# A minibinder against a RelE/ParE family toxin

The target is a type II toxin-antitoxin system RelE/ParE family toxin from Rhodobacterales.

Target sequence: MPHLRLTRAARTDLREIYAYTYVEWGEQQADSYLDGLEQAMDRVAKGSATIRPLQSKHPNMLKLKQGRHLIVLRETGDDQILVVRVLHERMDIDAHLGGQ

Starting binder sequence: QEIKELFELFEKFQQTDDEEVDFEEFKKFRKLRKRNKPFFKELFKRFFKALGGSGNGRTPYIDMFDLFKNYRKFLQYFAEVMEYRRRRRRRRQ

Predicted complex (target, then binder):
């Protein structure tokens, strides 16, 4: 069973998504949307998610689409997966991953 | 009881000074926060007023952000609130 962890950047992305959704559509919608993102990550942790290679200049990156966002992942060892970012589907992924 | 557990998880995340957080602990933190929303909304409102903040406009959407960003001041204020409640109960014995 893969062990899943989240970077500080990914947690910041989730916080910003929550704040935006909360302002635009209210608390109930923000909670529901974040629950969807959490459930997608839970499926990754249980090995039941269909994750795909991320076509970028950064090697060993994977993606999973949930709603309007891409959960960007990296395998970091045996049975270990790191959530690197959670980016809006229209973002320039290389620009947001290149910063570090 | 749940609130104490929530602050212990939050403090653990801060002590590691880490770039990475375990997903199972992250899920537990979100669950506990959601179960205790009315408490945290009231406490955050009092916390911002106590810090001399004139703006109440950010209170509705910032409970998670303010917990992570200002946790030491929040924990100090929380401890003061709990001590006040203890003293009030003792005087009524």
């Amino acid at each position: 069973m893969p062990h899943l962890r989240l970077t500080r950047a990914a947690r910041t992305d989730l916080r910003e998504i929550y704040a935006y959704t909360y302002v635009e559509w209210g608390e109930q919608q923000a909670d529901s949307y974040l629950d969807g993102l959490e459930q997608a990550m839970d499926r990754v942790a249980k090995g039941s998610a269909t994750i795909r290679p991320l076509q970028s200049k950064h090697p060993n990156m994977l993606k999973l689409k949930q709603g309007r966002h891409l959960i960007v992942l990296r395998e970091t060892g045996d049975d270990q997966i790191l959530v690197v970012r959670v980016l809006h589907e229209r973002m320039d992924i290389d620009a947001h991953l290149g910063g570090q | 009881q749940e609130i104490k557990e929530l602050f212990e998880l939050f403090e653990k995340f801060q002590q590691t000074d880490d770039e990475e957080v375990d997903f199972e602990e992250f899920k537990k933190f979100r669950k506990l926060r959601k179960r205790n929303k009315p408490f945290f909304k009231e406490l955050f409102k009092r916390f911002f007023k106590a810090l001399g903040g004139s703006g109440n406009g950010r209170t509705p959407y910032i409970d998670m952000f303010d917990l992570f960003k200002n946790y030491r001041k929040f924990l100090q204020y929380f401890a003061e609130v709990m001590e006040y409640r203890r003293r009030r109960r003792r005087r009524r014995q």

Every structure and outcome here is computed rather than measured.

## Candidate 1: V21M

After V21M, the binder is predicted to bind tighter. Like valine, methionine in the binder's first strand forms a backbone hydrogen bond with target L6 and rests against target R11. The gains lie elsewhere: binder F13 now contacts and hydrogen-bonds to R11, and binder R30 bonds to the backbone of target D31. The longer, flexible side chain may let its surroundings settle more closely. V21M is carried forward.

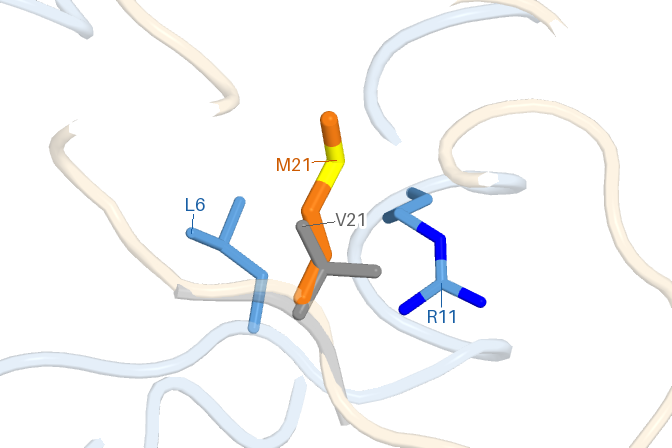
V21M beside target L6 and R11, with the old side chain gray, the new one orange and target residues blue. Dashes in these pictures mark polar contacts in a single prediction; the description keeps to bonds found in a majority of the models.

## Candidate 2: E19T

With E19T in place, the binder is predicted to match the best design so far. This loop position makes a backbone hydrogen bond to target R11 with either residue, which suggests that the glutamate's charge contributes little here. Binder Q15 and D17 add backbone bonds to target R11 and R8 without evident benefit. The mutation is not kept.

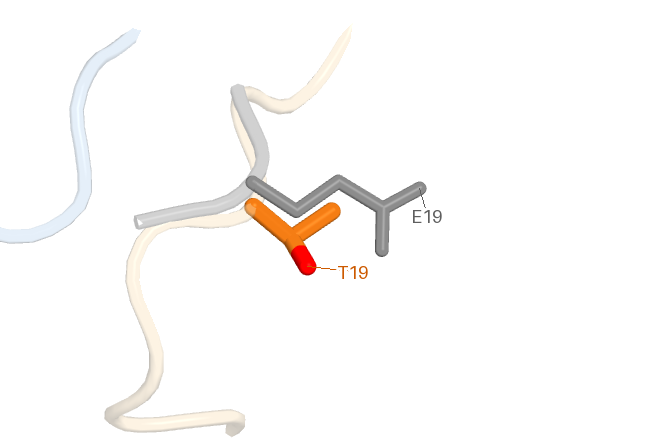
E19T, with no target residue close enough to be drawn.

## Candidate 3: F13H + D18F + E19M

As a variant of the best design so far, F13H + D18F + E19M is expected to be a weaker binder. F13, in the binder's first helix, lies against target R11 and R15, whereas the smaller, more polar histidine makes no lasting contact. In the following loop, D18F removes a salt bridge with target R8, and E19M moves a backbone bond from R11 to R8. Losing the phenyl ring's contacts is a plausible cost, though it is not tested alone. The candidate is dropped.

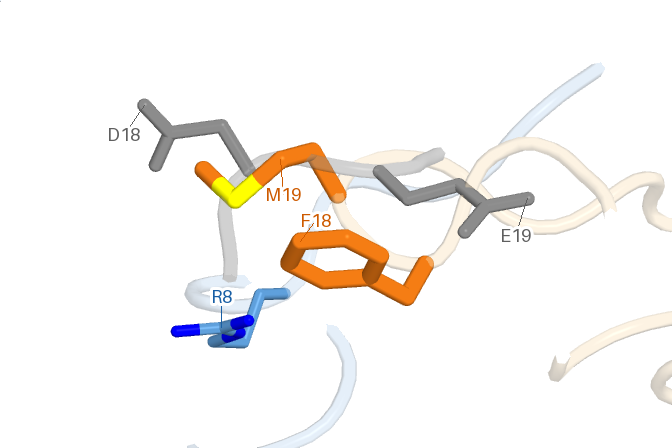
E19M and D18F near target R8.

## Candidate 4: D17K + Y61A + F65A

After D17K + Y61A + F65A, the binder is predicted to bind about as well as before. Loop position 17 only grazes the target with either charge. Alanine at 61, in the third strand, still touches target Y22 and V23, while position 65, in the fourth helix, has no consistent contact before or after. Binder F68 newly meets target A19. Both removed rings appear dispensable, but the design is left unchanged.

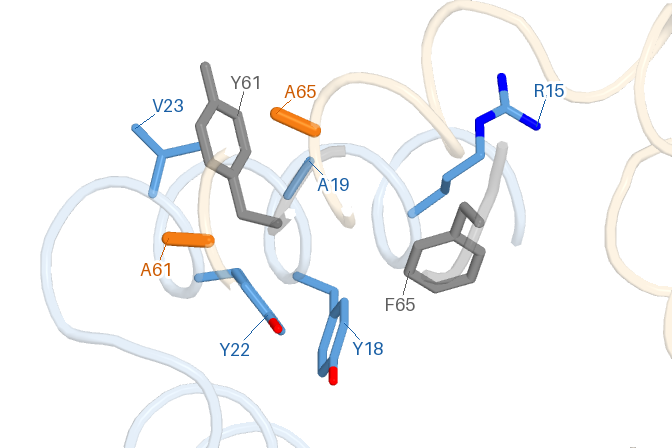
Y61A and F65A with target R15, Y18, A19, Y22 and V23.

## Candidate 5: K27H + F65G

With K27H + F65G in place, the binder is predicted to underperform the best design so far, and its placement on the target becomes uncertain. K27, in the binder's second helix, leans on target E38 and forms a salt bridge with target D42. A shorter, mostly neutral histidine would serve this acidic patch poorly, and glycine at 65 could weaken the fourth helix. Neither mutation is kept.

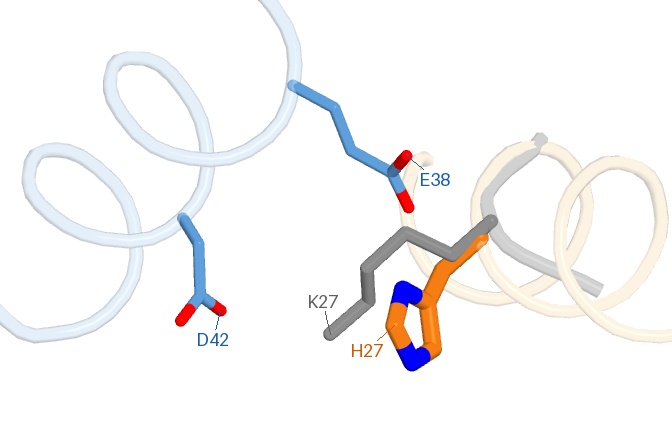
K27H beside target E38 and D42.

## Candidate 6: D18Q + F26D + M64Y

The variant D18Q + F26D + M64Y is expected to be a weaker binder than the best design so far. F26, in the second helix, fits against target L6, L14 and E38. Aspartate hardly reaches the target, and its charge is ill suited to leucines and a glutamate. D18Q gives up the salt bridge to target R8, Y64 finds no stable partner, and binder F13 and E19 lose hold of target R11. New contacts from binder P60 and Y61 apparently cannot compensate, and the set is discarded.

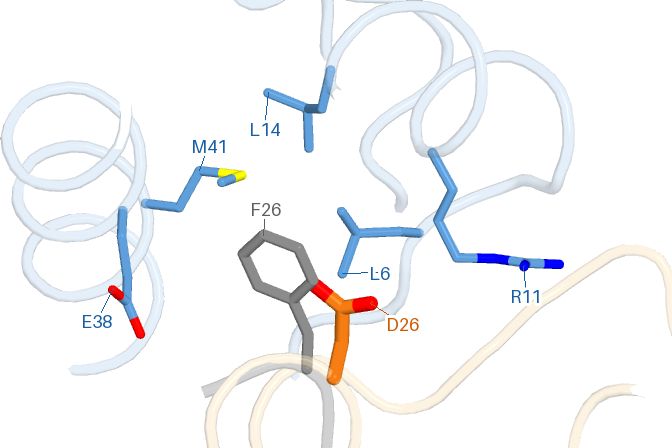
F26D among target L6, R11, L14, E38 and M41.

## Candidate 7: F13A + D17R + F23Y

After F13A + D17R + F23Y, the binder is predicted to bind far more loosely, and no reliable arrangement of the complex emerges. F23, in the second helix, normally nestles among target L4, L6, E38, M41 and D42, where tyrosine's hydroxyl may be hard to accommodate. F13A also removes the ring that meets target R11 and R15, while D17R reverses a peripheral charge. Their separate costs are unknown, and none is retained.

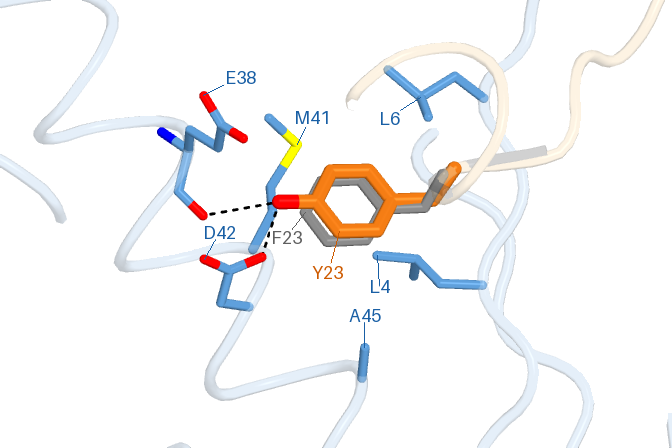
F23Y with target L4, L6, E38, M41, D42 and A45.

## Candidate 8: D18V + Y61A

With D18V + Y61A in place, the binder is predicted to match the best design so far. Loop position 18 exchanges its salt bridge with target R8 for a backbone hydrogen bond to target R11. Alanine at 61 leaves target Y22 and only brushes V23, while binder F68 gains contact with target R15. Both the salt bridge and the tyrosine seem replaceable, but the pair is not adopted.

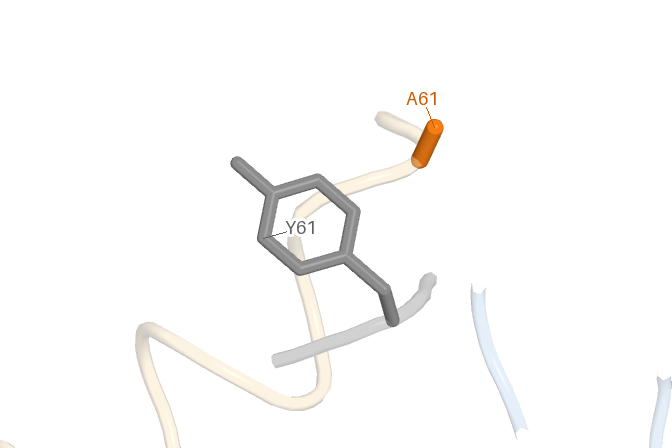
Y61A, with the old binder laid onto the new pose and no target residue near enough to be drawn.

## Candidate 9: F13Y + M21Y + F23K

As a variant of the best design so far, F13Y + M21Y + F23K is expected to be a far weaker binder, without a dependable binding position. Lysine at 23 would bring a charge to target L4, L6 and M41, probably a poor exchange for a phenyl ring despite the acids nearby. The tyrosines at 13 and 21 both add bulk beside target R11 and might crowd it. The candidate is set aside.

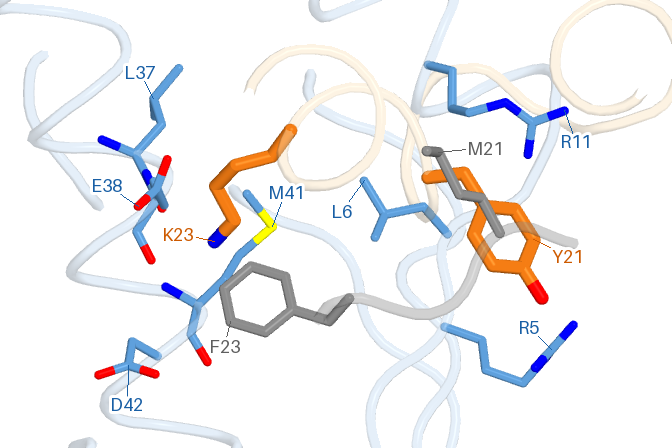
F23K and M21Y laid onto the earlier design's pose, near target L6, R11, E38, M41 and D42.

## Candidate 10: K27E + F65V

After K27E + F65V, the binder is expected to bind more loosely. Glutamate at 27 still touches target E38, but the salt bridge with target D42 gives way to a negative charge close to both acids. Position 65 stays out of regular contact. Repulsion is the likeliest explanation, outweighing added contacts from binder Q14, F26 and R30. K27 and F65 stay.

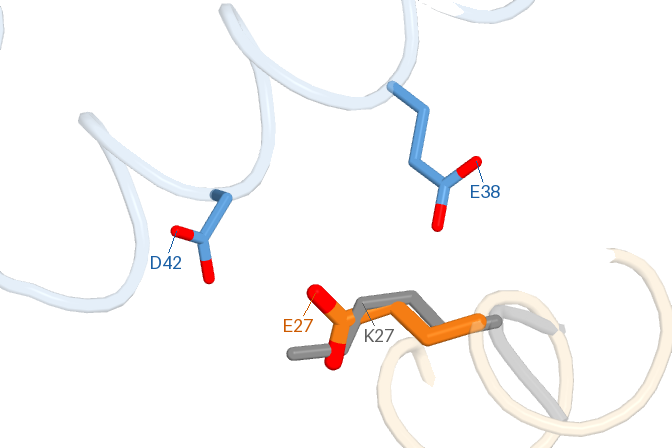
K27E facing target E38 and D42.

## Candidate 11: Q15S + R30M + K41R

With Q15S + R30M + K41R in place, the binder is predicted to outperform the best design so far. In the second helix, R30M sacrifices salt bridges to target D35 and E38 and the bond to D31, but lies along target L34 and E38. A nonpolar chain may suit that leucine and cost less to bury. R41, in the third helix, preserves the salt bridge with target E27, and loop position 15 remains marginal. Binder F23 now reaches target A45, and binder D63 bonds to target Y18. All three mutations are carried forward, with their individual shares unresolved.

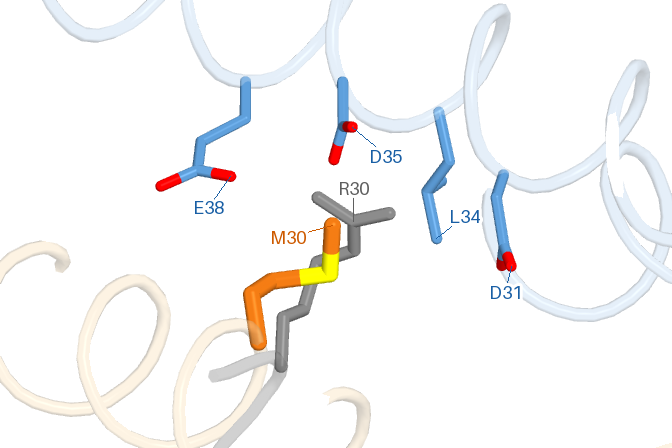
R30M beside target D31, L34, D35 and E38.

## Candidate 12: E20W + F23H + D63I

The variant E20W + F23H + D63I is expected to be a far weaker binder than the best design so far. In the first strand, tryptophan at 20 touches target R5, T7 and L82 but cannot reproduce the salt bridge to R5. Histidine at 23 hydrogen-bonds to target E38 yet loses target L6 and A45, suggesting that a polar ring fills this site less well. In a later loop, D63I removes the bond to target Y18. None is kept.

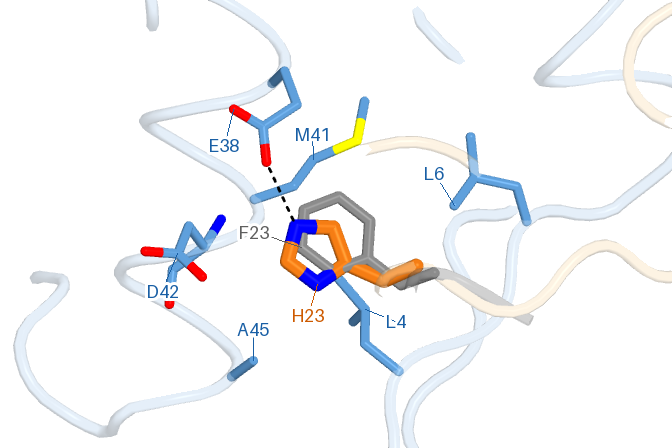
F23H among target L4, L6, E38, M41, D42 and A45.

## Candidate 13: R33K + M64L

After R33K + M64L, the binder is predicted to bind more loosely. Lysine in the second helix keeps the salt bridge with target D31, and position 64, in the fourth helix, has no persistent contact either way. Binder S15 even gains a backbone bond to target R11, and some like-charge encounters disappear. The contacts do not explain this result. The pair is dropped.

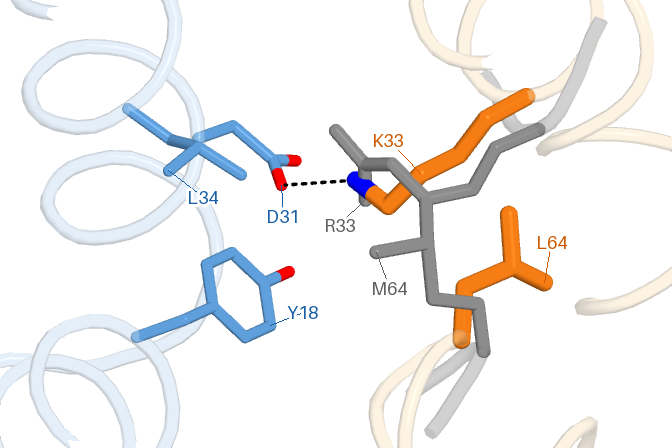
R33K and M64L with target Y18, D31 and L34.

## Candidate 14: K12D + F13E + K27Y

With K12D + F13E + K27Y in place, the binder is predicted to fall far below the best design so far, and its docking is uncertain. Acids in the first helix might seem suited to target R11 and R15, but K12 scarcely meets the target, and F13E removes the flat ring that lies against those arginines. K27Y also takes away the positive partner of target D42. Either loss could matter, and the set is discarded.

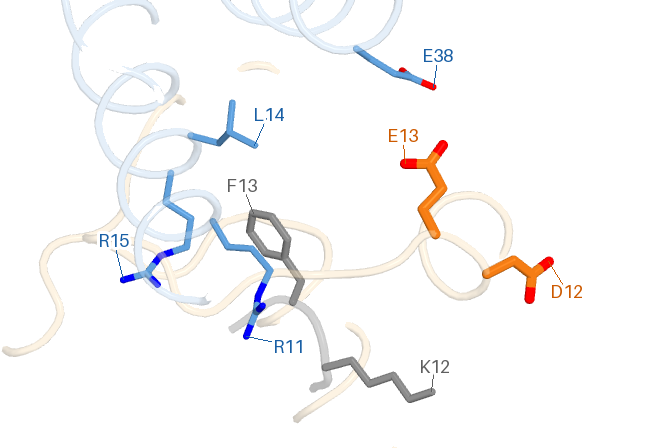
F13E and K12D laid onto the earlier design's pose, near target R11, L14, R15 and E38.

## Candidate 15: M21E + R41S

As a variant of the best design so far, M21E + R41S is expected to be a far weaker binder, with no trustworthy placement. M21E puts a charge where the binder's strand pairs with target L6, and nearby target R11 may not repay the cost of burying it. Serine at 41 is short and uncharged, so it cannot maintain the salt bridge to target E27. Both mutations are left behind.

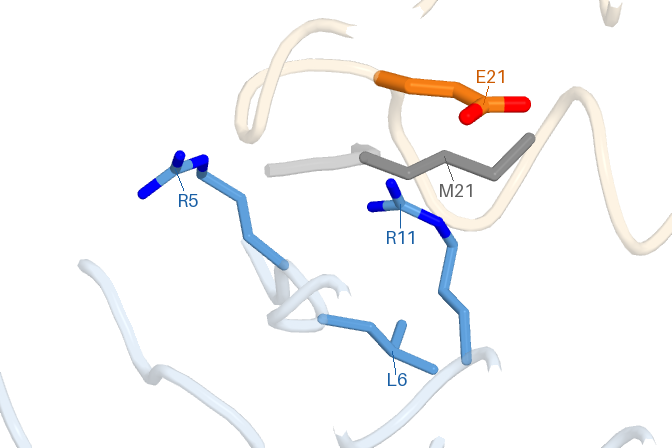
M21E beside target R5, L6 and R11.

## Candidate 16: G57K + F65A

After G57K + F65A, the binder is expected to bind tighter. Loop position 57 has no regular target contact with either residue, and F65A removes a ring that by now touches target R15 and Y18. Elsewhere, binder F13 reaches target L14, binder S15 bonds to target R11, and binder M30 meets target D35, although binder D63 loses its bond to Y18. The benefit seems indirect, perhaps a shift in how the binder sits, and F65A brought no net gain as part of candidate 4. Both mutations are carried forward.

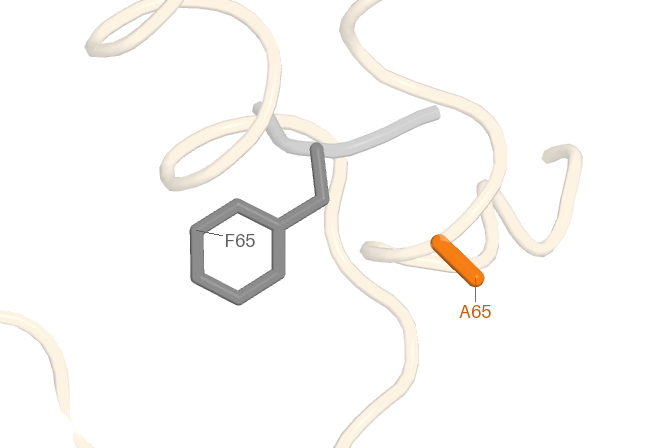
F65A, with the old binder laid onto the new pose and no target residue within drawing range.

## Candidate 17: Q14I + D17K + E20V

With Q14I + D17K + E20V in place, the binder is predicted to do far worse than the best design so far. Q14I, in the first helix, loses a hydrogen bond to target R15. E20V forfeits the salt bridge and backbone bond to target R5, along with contact with target L82. Binder positions 12, 17 and 19 all lose backbone bonds to target R11. D17K was tolerated in candidate 4, so stripping polar partners from the arginines may matter more than that mutation alone. The candidate is dropped.

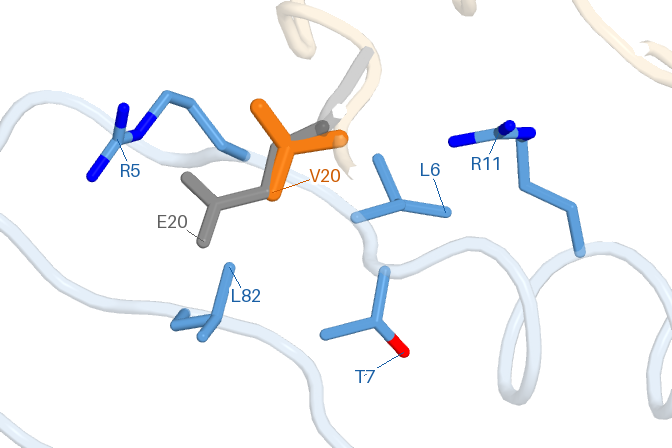
E20V with target R5, L6, T7, R11 and L82.

## Candidate 18: F10L + T16P + D18V

The variant F10L + T16P + D18V is expected to be a stronger binder than the best design so far. Position 10, in the first helix, stays off the interface. Proline at 16 keeps the backbone bond to target R8 and may stiffen the loop. V18 rests on target R11 and bonds to it through the backbone, while binder E19 leaves R11 and takes over the salt bridge to R8. Binder P60 replaces Q14 as hydrogen-bond partner of target R15. Since D18V gave no net gain in candidate 8, the combination or its context probably matters. All three are carried forward.

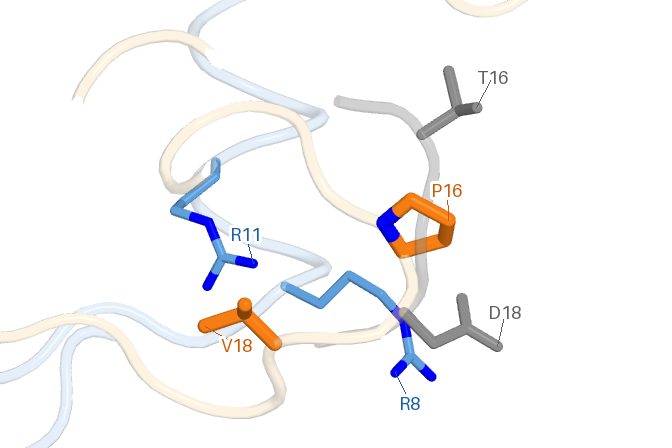
D18V and T16P near target R8 and R11, with the old binder laid onto the new pose.

## Candidate 19: E11R + K45E + F68M

After E11R + K45E + F68M, the binder is predicted to bind more loosely. In the third helix, glutamate at 45 gains a hydrogen bond and closer contact with target Y22, while binder positions 11 and 68 remain off the interface. Binder F40 reaches target Y18, but binder F48 leaves target A19, and binder P60 no longer lies against target R15 and E16. Those losses may outweigh the new bond. The set is not kept.

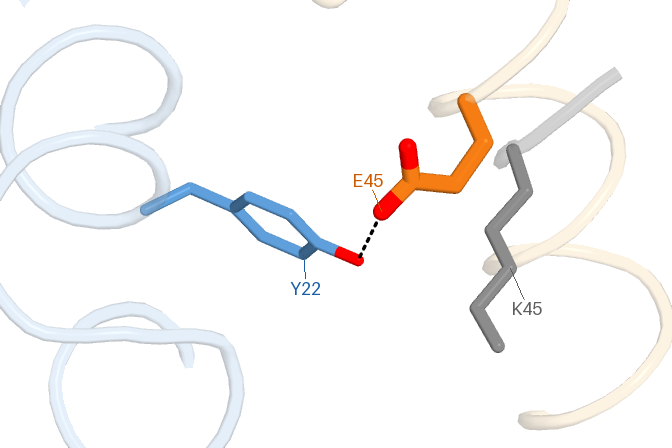
K45E beside target Y22.

## What the predictions favor

The best design overall is candidate 18, predicted to bind far better than the starting binder, with a confidently modelled interface. It carries F10L + Q15S + T16P + D18V + V21M + R30M + K41R + G57K + F65A.

Final binder sequence: QEIKELFELLEKFQSPDVEEMDFEEFKKFMKLRKRNKPFFRELFKRFFKALGGSGNKRTPYIDMADLFKNYRKFLQYFAEVMEYRRRRRRRRQ

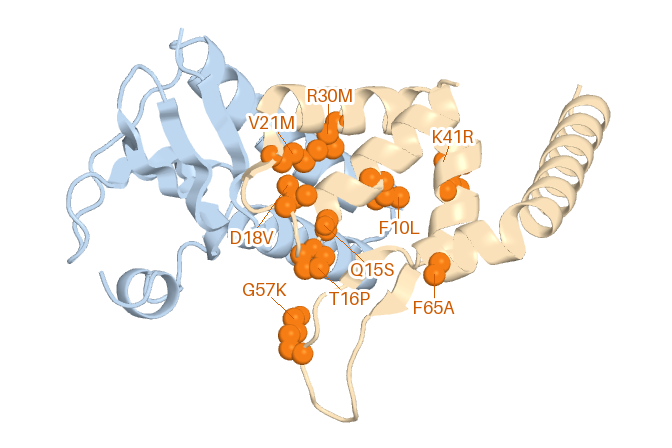
The final complex, with the target pale blue, the binder pale orange and side chains that differ from the start as orange spheres.

The predictions favor a nonpolar center anchored by backbone hydrogen bonds from binder M21 and F23 to target L6 and L4. Phenylalanines at binder positions 23 and 26 cover target L4, L6, L14 and M41, with methionine at 30 reaching target L34. Methionine at 21, the only favorable mutation tested alone, joins F13 and V18 around target R11. Binder F44, F48 and P60 extend the interface along target R15 to Y22.

Around this center, the predictions favor complementary charge: acids at binder 19 and 20 for target R8 and R5, and basic residues at binder 27, 33, 34, 37 and 41 for target D42, D31, D35 and E27. Salt bridges from binder 18 and 30 appear expendable, as do the rings at 61 and 65.

They argue against replacing binder F13, F23 or F26 with small, polar or charged residues, putting an acid at 21 or 27, or removing the charge at 20, 27 or 41. These warnings come from combined mutations, so each remains an inference.